# Designing a minibinder for an LprI domain protein

The target is a lysozyme inhibitor LprI N-terminal domain-containing protein from Pseudomonadota.

Target sequence: MTLLLLVAFPVLAQECSATDAQAVESSVDSLDSWGSIHAAYQRYSYCDDGAIAEGFTDRVVHLLATQWASLSQVRRLIAHDPEFQDFVLRHINASALTSELDRVAHLARHQCPRSATLLCNQIAEAASER

Starting binder: MSEKEREFLWFLPQFFKYFFRKLRAKLEEVSKIESPEERREILKRFFKAHMKQFELMVERRLFRR

Here is the predicted structure of the unmutated complex.
Amino acid sequence: MTLLLLVAFPVLAQECSATDAQAVESSVDSLDSWGSIHAAYQRYSYCDDGAIAEGFTDRVVHLLATQWASLSQVRRLIAHDPEFQDFVLRHINASALTSELDRVAHLARHQCPRSATLLCNQIAEAASER
Amino acid sequence: MSEKEREFLWFLPQFFKYFFRKLRAKLEEVSKIESPEERREILKRFFKAHMKQFELMVERRLFRR
Repeated sequence: MTLLLLVAFPVLAQECSATDAQAVESSVDSLDSWGSIHAAYQRYSYCDDGAIAEGFTDRVVHLLATQWASLSQVRRLIAHDPEFQDFVLRHINASALTSELDRVAHLARHQCPRSATLLCNQIAEAASER
Repeated sequence: MSEKEREFLWFLPQFFKYFFRKLRAKLEEVSKIESPEERREILKRFFKAHMKQFELMVERRLFRR
């Protein structure tokens, strides 16, 4: 009976290097689709604080406010990657433009697709805490 | 100066660049609001949101490694 030794690798502390931070910071203002935001989140979630989090917040709120019809894509991304839901919701906050937060709250309350009621309630709550 | 301190000094200017850009935009918005009380509350929530991100950056860059 052959005993397989499982070598325990040390837990790698994923640190946001200056190189990683610069890569995501240089691209964050260009993220103009949910697919690109999701890809950046997957690749650079360990960099999501400080200036980079402020950049993500601006993009998340802007897309919700200006491309509300794309909420169906957000739902599909969440179905595939449930942790993306927390990312979207934590990036709806008072550091974004008040005008866009007010628009998002209005859309989530008054133009919610029937199949997205729970997500819209969460979005409206986050945007109303502006 | 330690390596952690050197890394922090890289992240700090980037944070304030974003903060001042967003502060200017927020002040332009609240300047249109007549109520001083409403202006104060909007700015208070804005600063709280930014301070949360600053604190996360400090924790991750100065203390976690």

Every structure and outcome here is a computed prediction, not a measurement.

## Polar contacts and the binder's tail

Trial 1. What do I42Q and R61Q in the binder's helix 2 do alongside R65Y in its tail?

Result: The variant scores far below the starting design and cannot be placed reliably. I42 and R65 only graze the target, whereas R61 forms a salt bridge with target D49. Losing that charge may matter, though no swap is tested alone.

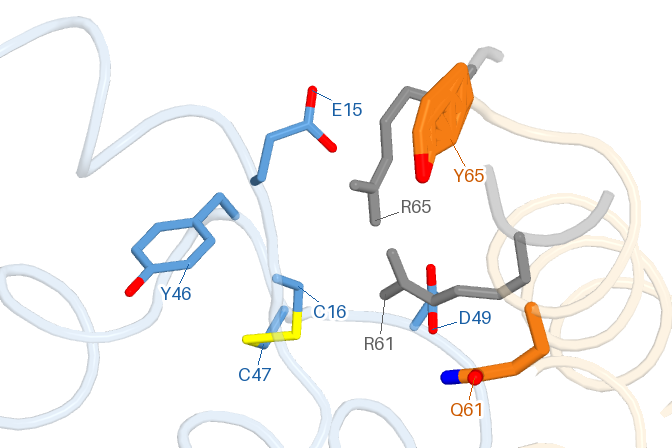
R61Q and R65Y near target E15, C16 and D49, with old side chains gray, new ones orange and target residues blue. These views use one predicted model apiece and draw its polar contacts as dashes; the description keeps to bonds found in a majority of the models.

Trial 2. How does the binder fare with E29A in helix 1 and R45T and Q53R in helix 2?

Result: Binding is far less likely, by the model, and the pose is uncertain. The original side chains hydrogen-bond to target T98 and S99, R130, and G50, respectively. Alanine cannot replace the glutamate's bonds, one plausible cause.

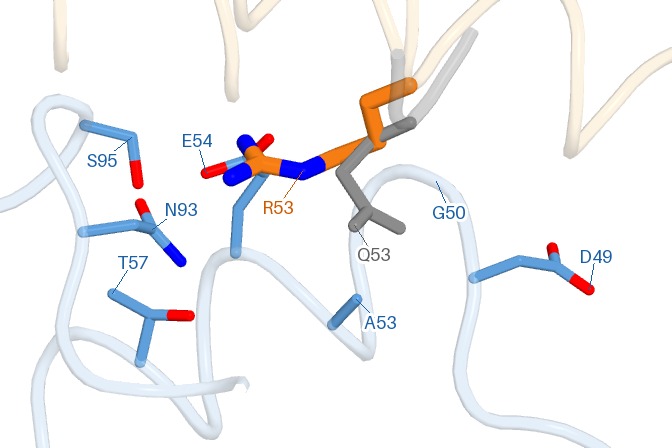
Q53R, laid onto the earlier design's pose, near target G50, A53 and E54.

Trial 3. What follows from F15I and K26R in helix 1, plus R60Q in helix 2?

Result: The set is predicted to be very damaging, with no dependable pose. F15 rests on target G50, K26 hydrogen-bonds to target A94, A96 and T98, and R60 pairs with target D49. Disturbing any of these could be responsible.

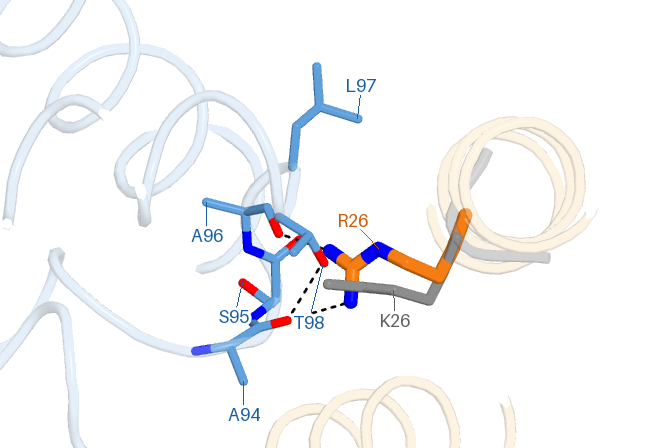
K26R beside target A94, A96 and T98.

## Along the face of helix 2

Trial 4. What happens with R45K and M57G?

Result: The pair is expected to hurt. Lysine still touches target R130 but loses the hydrogen bond to its backbone, while glycine gives up methionine's packing on target D49 and G50. Binder W10 and F11 also shed contacts.

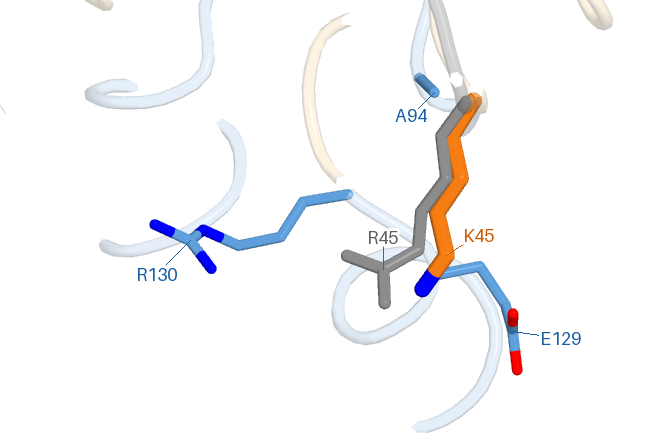
R45K near target E129 and R130.

Trial 5. What is the effect of Q53F with R61H?

Result: This variant scores below the current lead, still the starting design. Phenylalanine keeps the packing on target A53 and E54 but not the side-chain hydrogen bond to target G50. Histidine loses the salt bridge to target D49. Either polar loss may contribute.

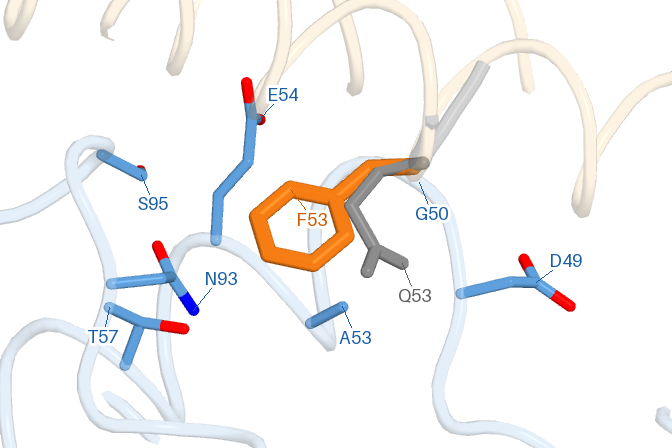
Q53F near target G50, A53 and E54.

Trial 6. How do F15K, R45K and R65F combine?

Result: They make binding less likely, by the model. K45 keeps the bond to target R130 this time, and F65 makes no lasting contact. K15 trades packing on target G50 for a salt bridge with target E25, which may be a poor exchange.

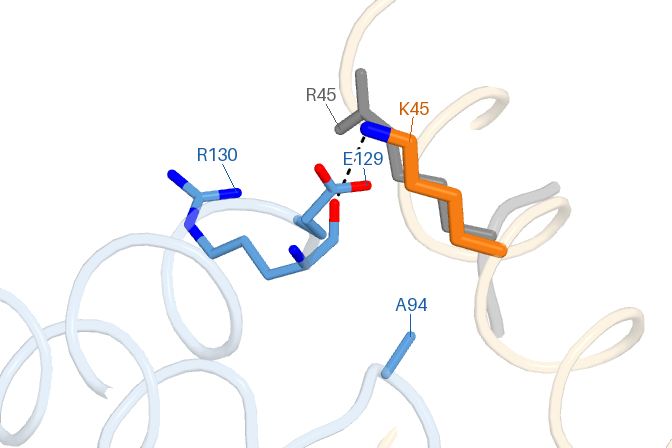
R45K beside target A94 and R130.

Trial 7. What comes of E29D, F46M and Q53R?

Result: The combination is predicted to be damaging. R53 adds a salt bridge to target E54 and hydrogen bonds to target T57 and H91, but loses its side-chain bond to target G50. The shorter aspartate misses the side chain of target T98, and M46 only brushes target S95. These losses may outweigh the gains.

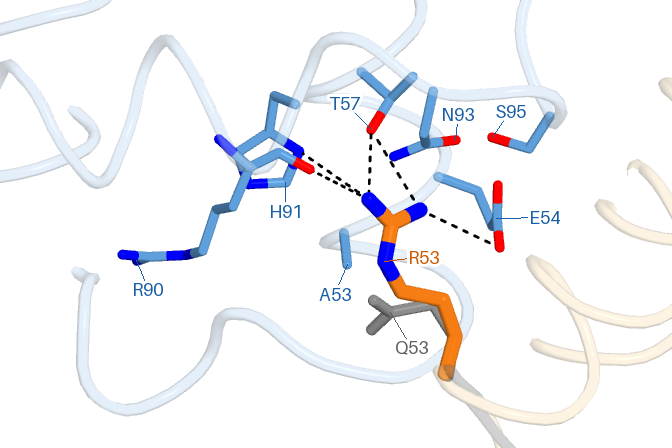
Q53R among target E54, T57 and H91.

## The middle of helix 1

Trial 8. What do F15W, I42V and R65K change?

Result: The design scores far below the current lead. Tryptophan still lies on target G50, and the other positions remain peripheral. Binder K26 and E29 lose hydrogen bonds to target A94 and S99, but the contacts do not readily explain so large a drop.

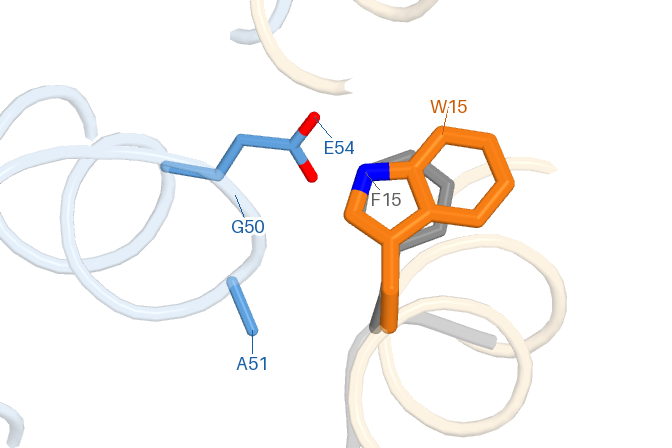
F15W near target G50, A51 and E54.

Trial 9. How does K22L perform with L56F in helix 2?

Result: These swaps are expected to hurt badly. Lysine bridges target E54 and D58 and hydrogen-bonds to target S95, whereas leucine merely touches E54. F56 gains packing on target D49. Removing a positive charge from between two acids is the likelier cause.

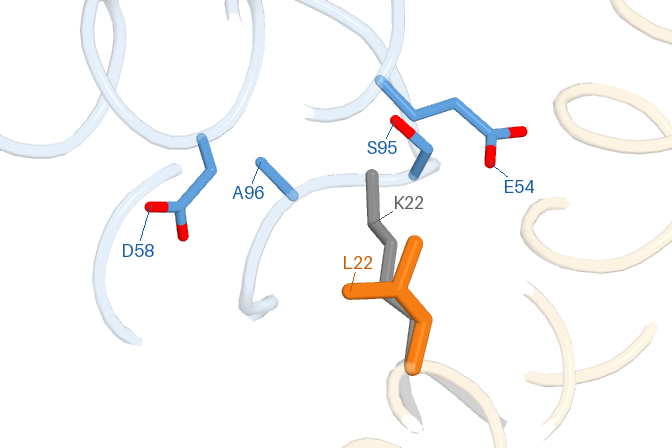
K22L near target E54, D58 and S95.

Trial 10. What about Y18H together with F46L?

Result: Both are predicted to be tolerated, though the current lead stays. Histidine keeps contact with target A51 but loses tyrosine's packing on target E25 and G55 and its hydrogen bond to target D29. Leucine still covers target S95. Neither original ring appears essential.

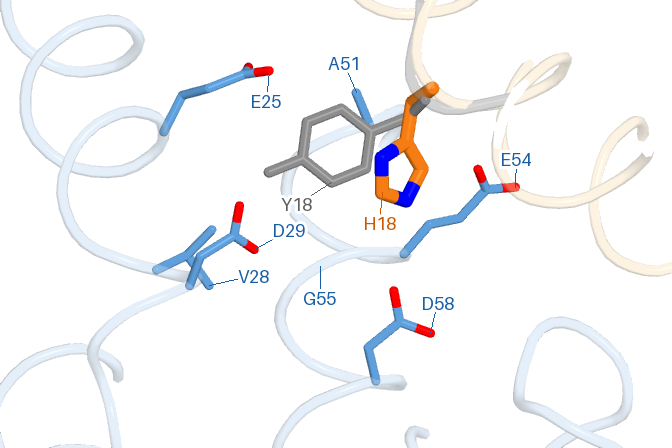
Y18H near target E25, D29 and A51.

## Helix 2 opposite target D49 to E54

Trial 11. Where do F47L, H50M and M57G leave the design?

Result: It scores above the current lead and replaces it, carrying all three swaps forward. M50 packs on target E54 and S95 as histidine does, and position 47 stays off the interface. G57 loses packing, as in trial 4, while binder F11 shifts onto target G50. The contacts leave the gain unexplained.

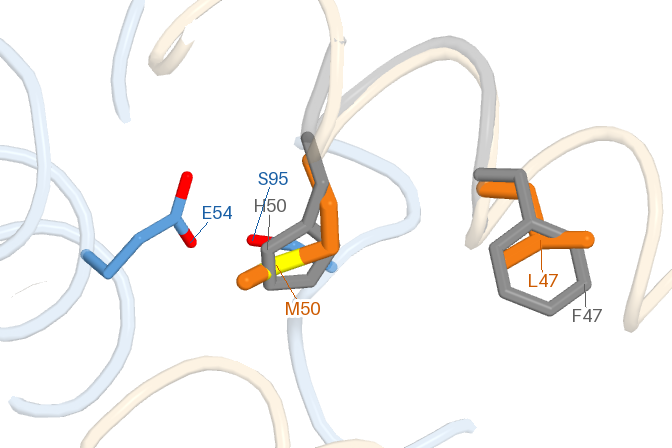
H50M and F47L, with target E54 and S95.

Trial 12. What is the outcome of Q53E, R60E and R61K?

Result: Binding becomes far less likely, by the model, and no reliable pose emerges. Both arginines pair with target D49, and Q53 bonds to target G50. Placing glutamates near target D49 and E54 probably creates repulsion.

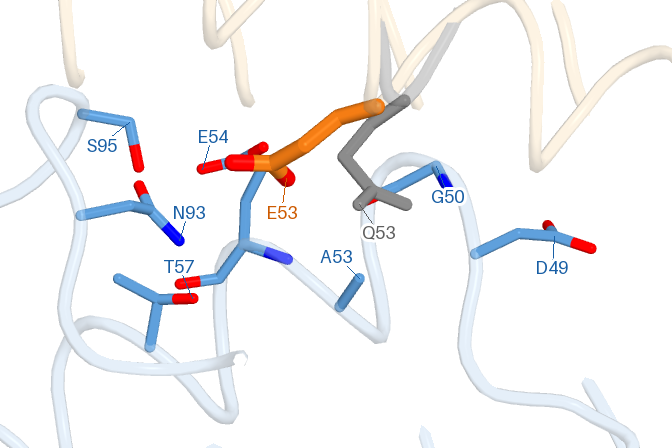
Q53E, laid onto the earlier design's pose, near target D49, G50 and E54.

Trial 13. How do M51Q, Q53N and L56I fare?

Result: The set is predicted to be advantageous and becomes the current lead. Asparagine keeps a hydrogen bond to the backbone of target G50 and adds one to target E54. I56 loses leucine's packing on target D49, and position 51 faces no steady partner. The new bond may help, but it is not isolated.

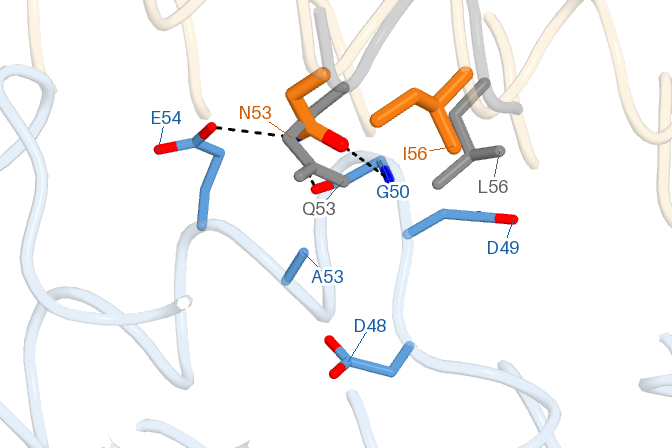
Q53N and L56I near target D49, G50 and E54.

## The target's acidic patch and C-terminus

Trial 14. What do E3K and Y18R in helix 1 do with R45K?

Result: The variant scores level with the current lead and is not kept. R18 turns tyrosine's hydrogen bond to target E25 into salt bridges with target E25 and D29. K45 bonds to the backbone of target R130, and K3 drifts out of contact. Extra salt bridges do not guarantee a gain.

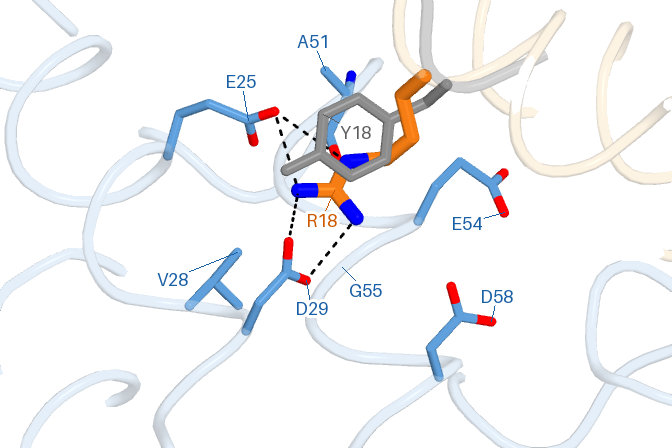
Y18R near target E25, D29 and A51.

Trial 15. What follows from E3D, R45M and G57R?

Result: They are expected to hurt severely, leaving the pose unresolved. E3 and G57 scarcely touch the target, while R45 packs on target R130. Arginine at 57 might crowd target D49 and G50, but the cause is unclear.

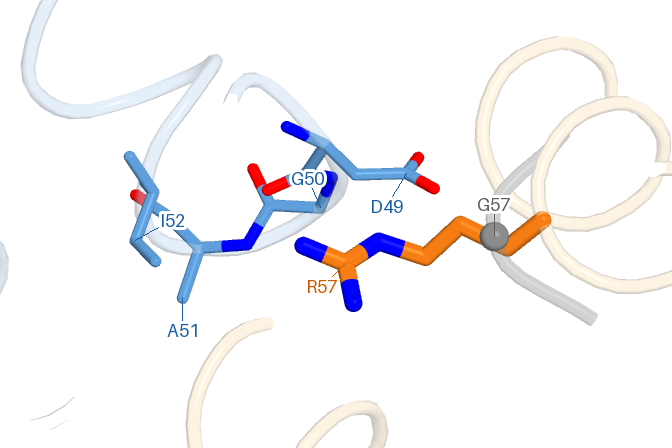
G57R near target D49 and G50.

Trial 16. How does P13R combine with Y18R?

Result: The pair makes binding more likely, by the model, and joins the current lead. R18 leaves target E25 to bridge target D29 and D58 and bond to the backbone of target A51. Position 13 stays off the target, but removing proline may steady helix 1. Given trial 14, Y18R cannot take sole credit.

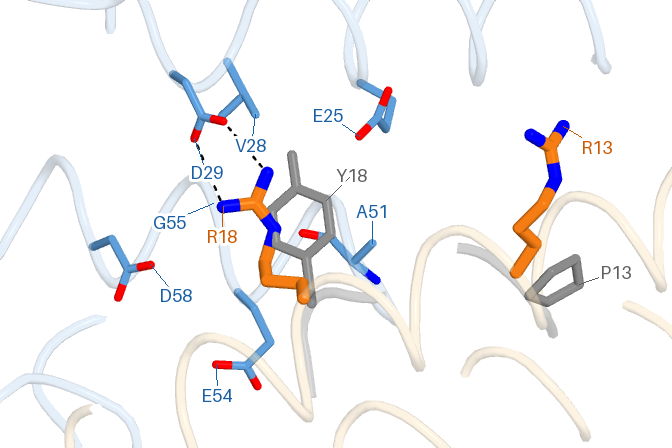
Y18R and P13R, with target D29, A51 and D58.

Trial 17. What happens with R45Q and the tail swap R64K?

Result: The score is essentially unchanged, and the current lead stands. Glutamine packs on target R130 without arginine's hydrogen bond, and position 64 has no lasting contact either way. That bond seems dispensable.

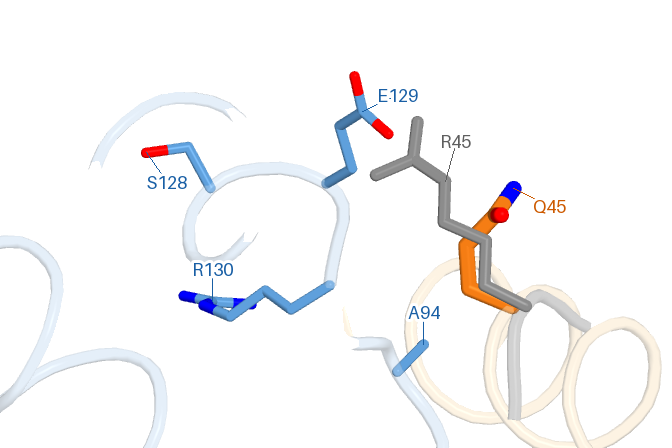
R45Q near target E129 and R130.

## The whole interface

The best design comes from trial 16. It carries P13R, Y18R, F47L, H50M, M51Q, Q53N, L56I and M57G, scores far above the start and has a confidently predicted interface.

Final binder: MSEKEREFLWFLRQFFKRFFRKLRAKLEEVSKIESPEERREILKRFLKAMQKNFEIGVERRLFRR

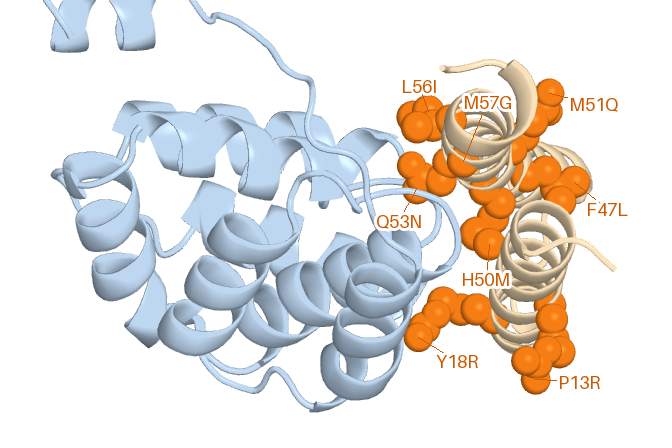
The final complex, with the target pale blue, the binder pale orange and side chains that differ from the start as orange spheres.

The predictions favor positive charge facing the target's acids: binder R18, R21 and K22 toward D29, E54 and D58, and binder R60 and R61 toward D49. They also favor keeping binder K26 and E29, which hydrogen-bond along the target's A94 to S99 stretch, and a neutral amide at binder 53 beside target G50 and E54.

Packing comes from binder W10 on target A21, Q22 and E25, binder F11 and F15 on target G50, and binder F46, A49 and M50 around target S95. Binder position 46 accepts leucine, and 45 accepts lysine or glutamine.

Since every swap is tested in company, the cautions are inferences. The predictions argue against acids at binder 53 and 60, leucine at 22, bulky residues at 53, removing the positive charge at 60 or 61, shortening E29 and replacing F15.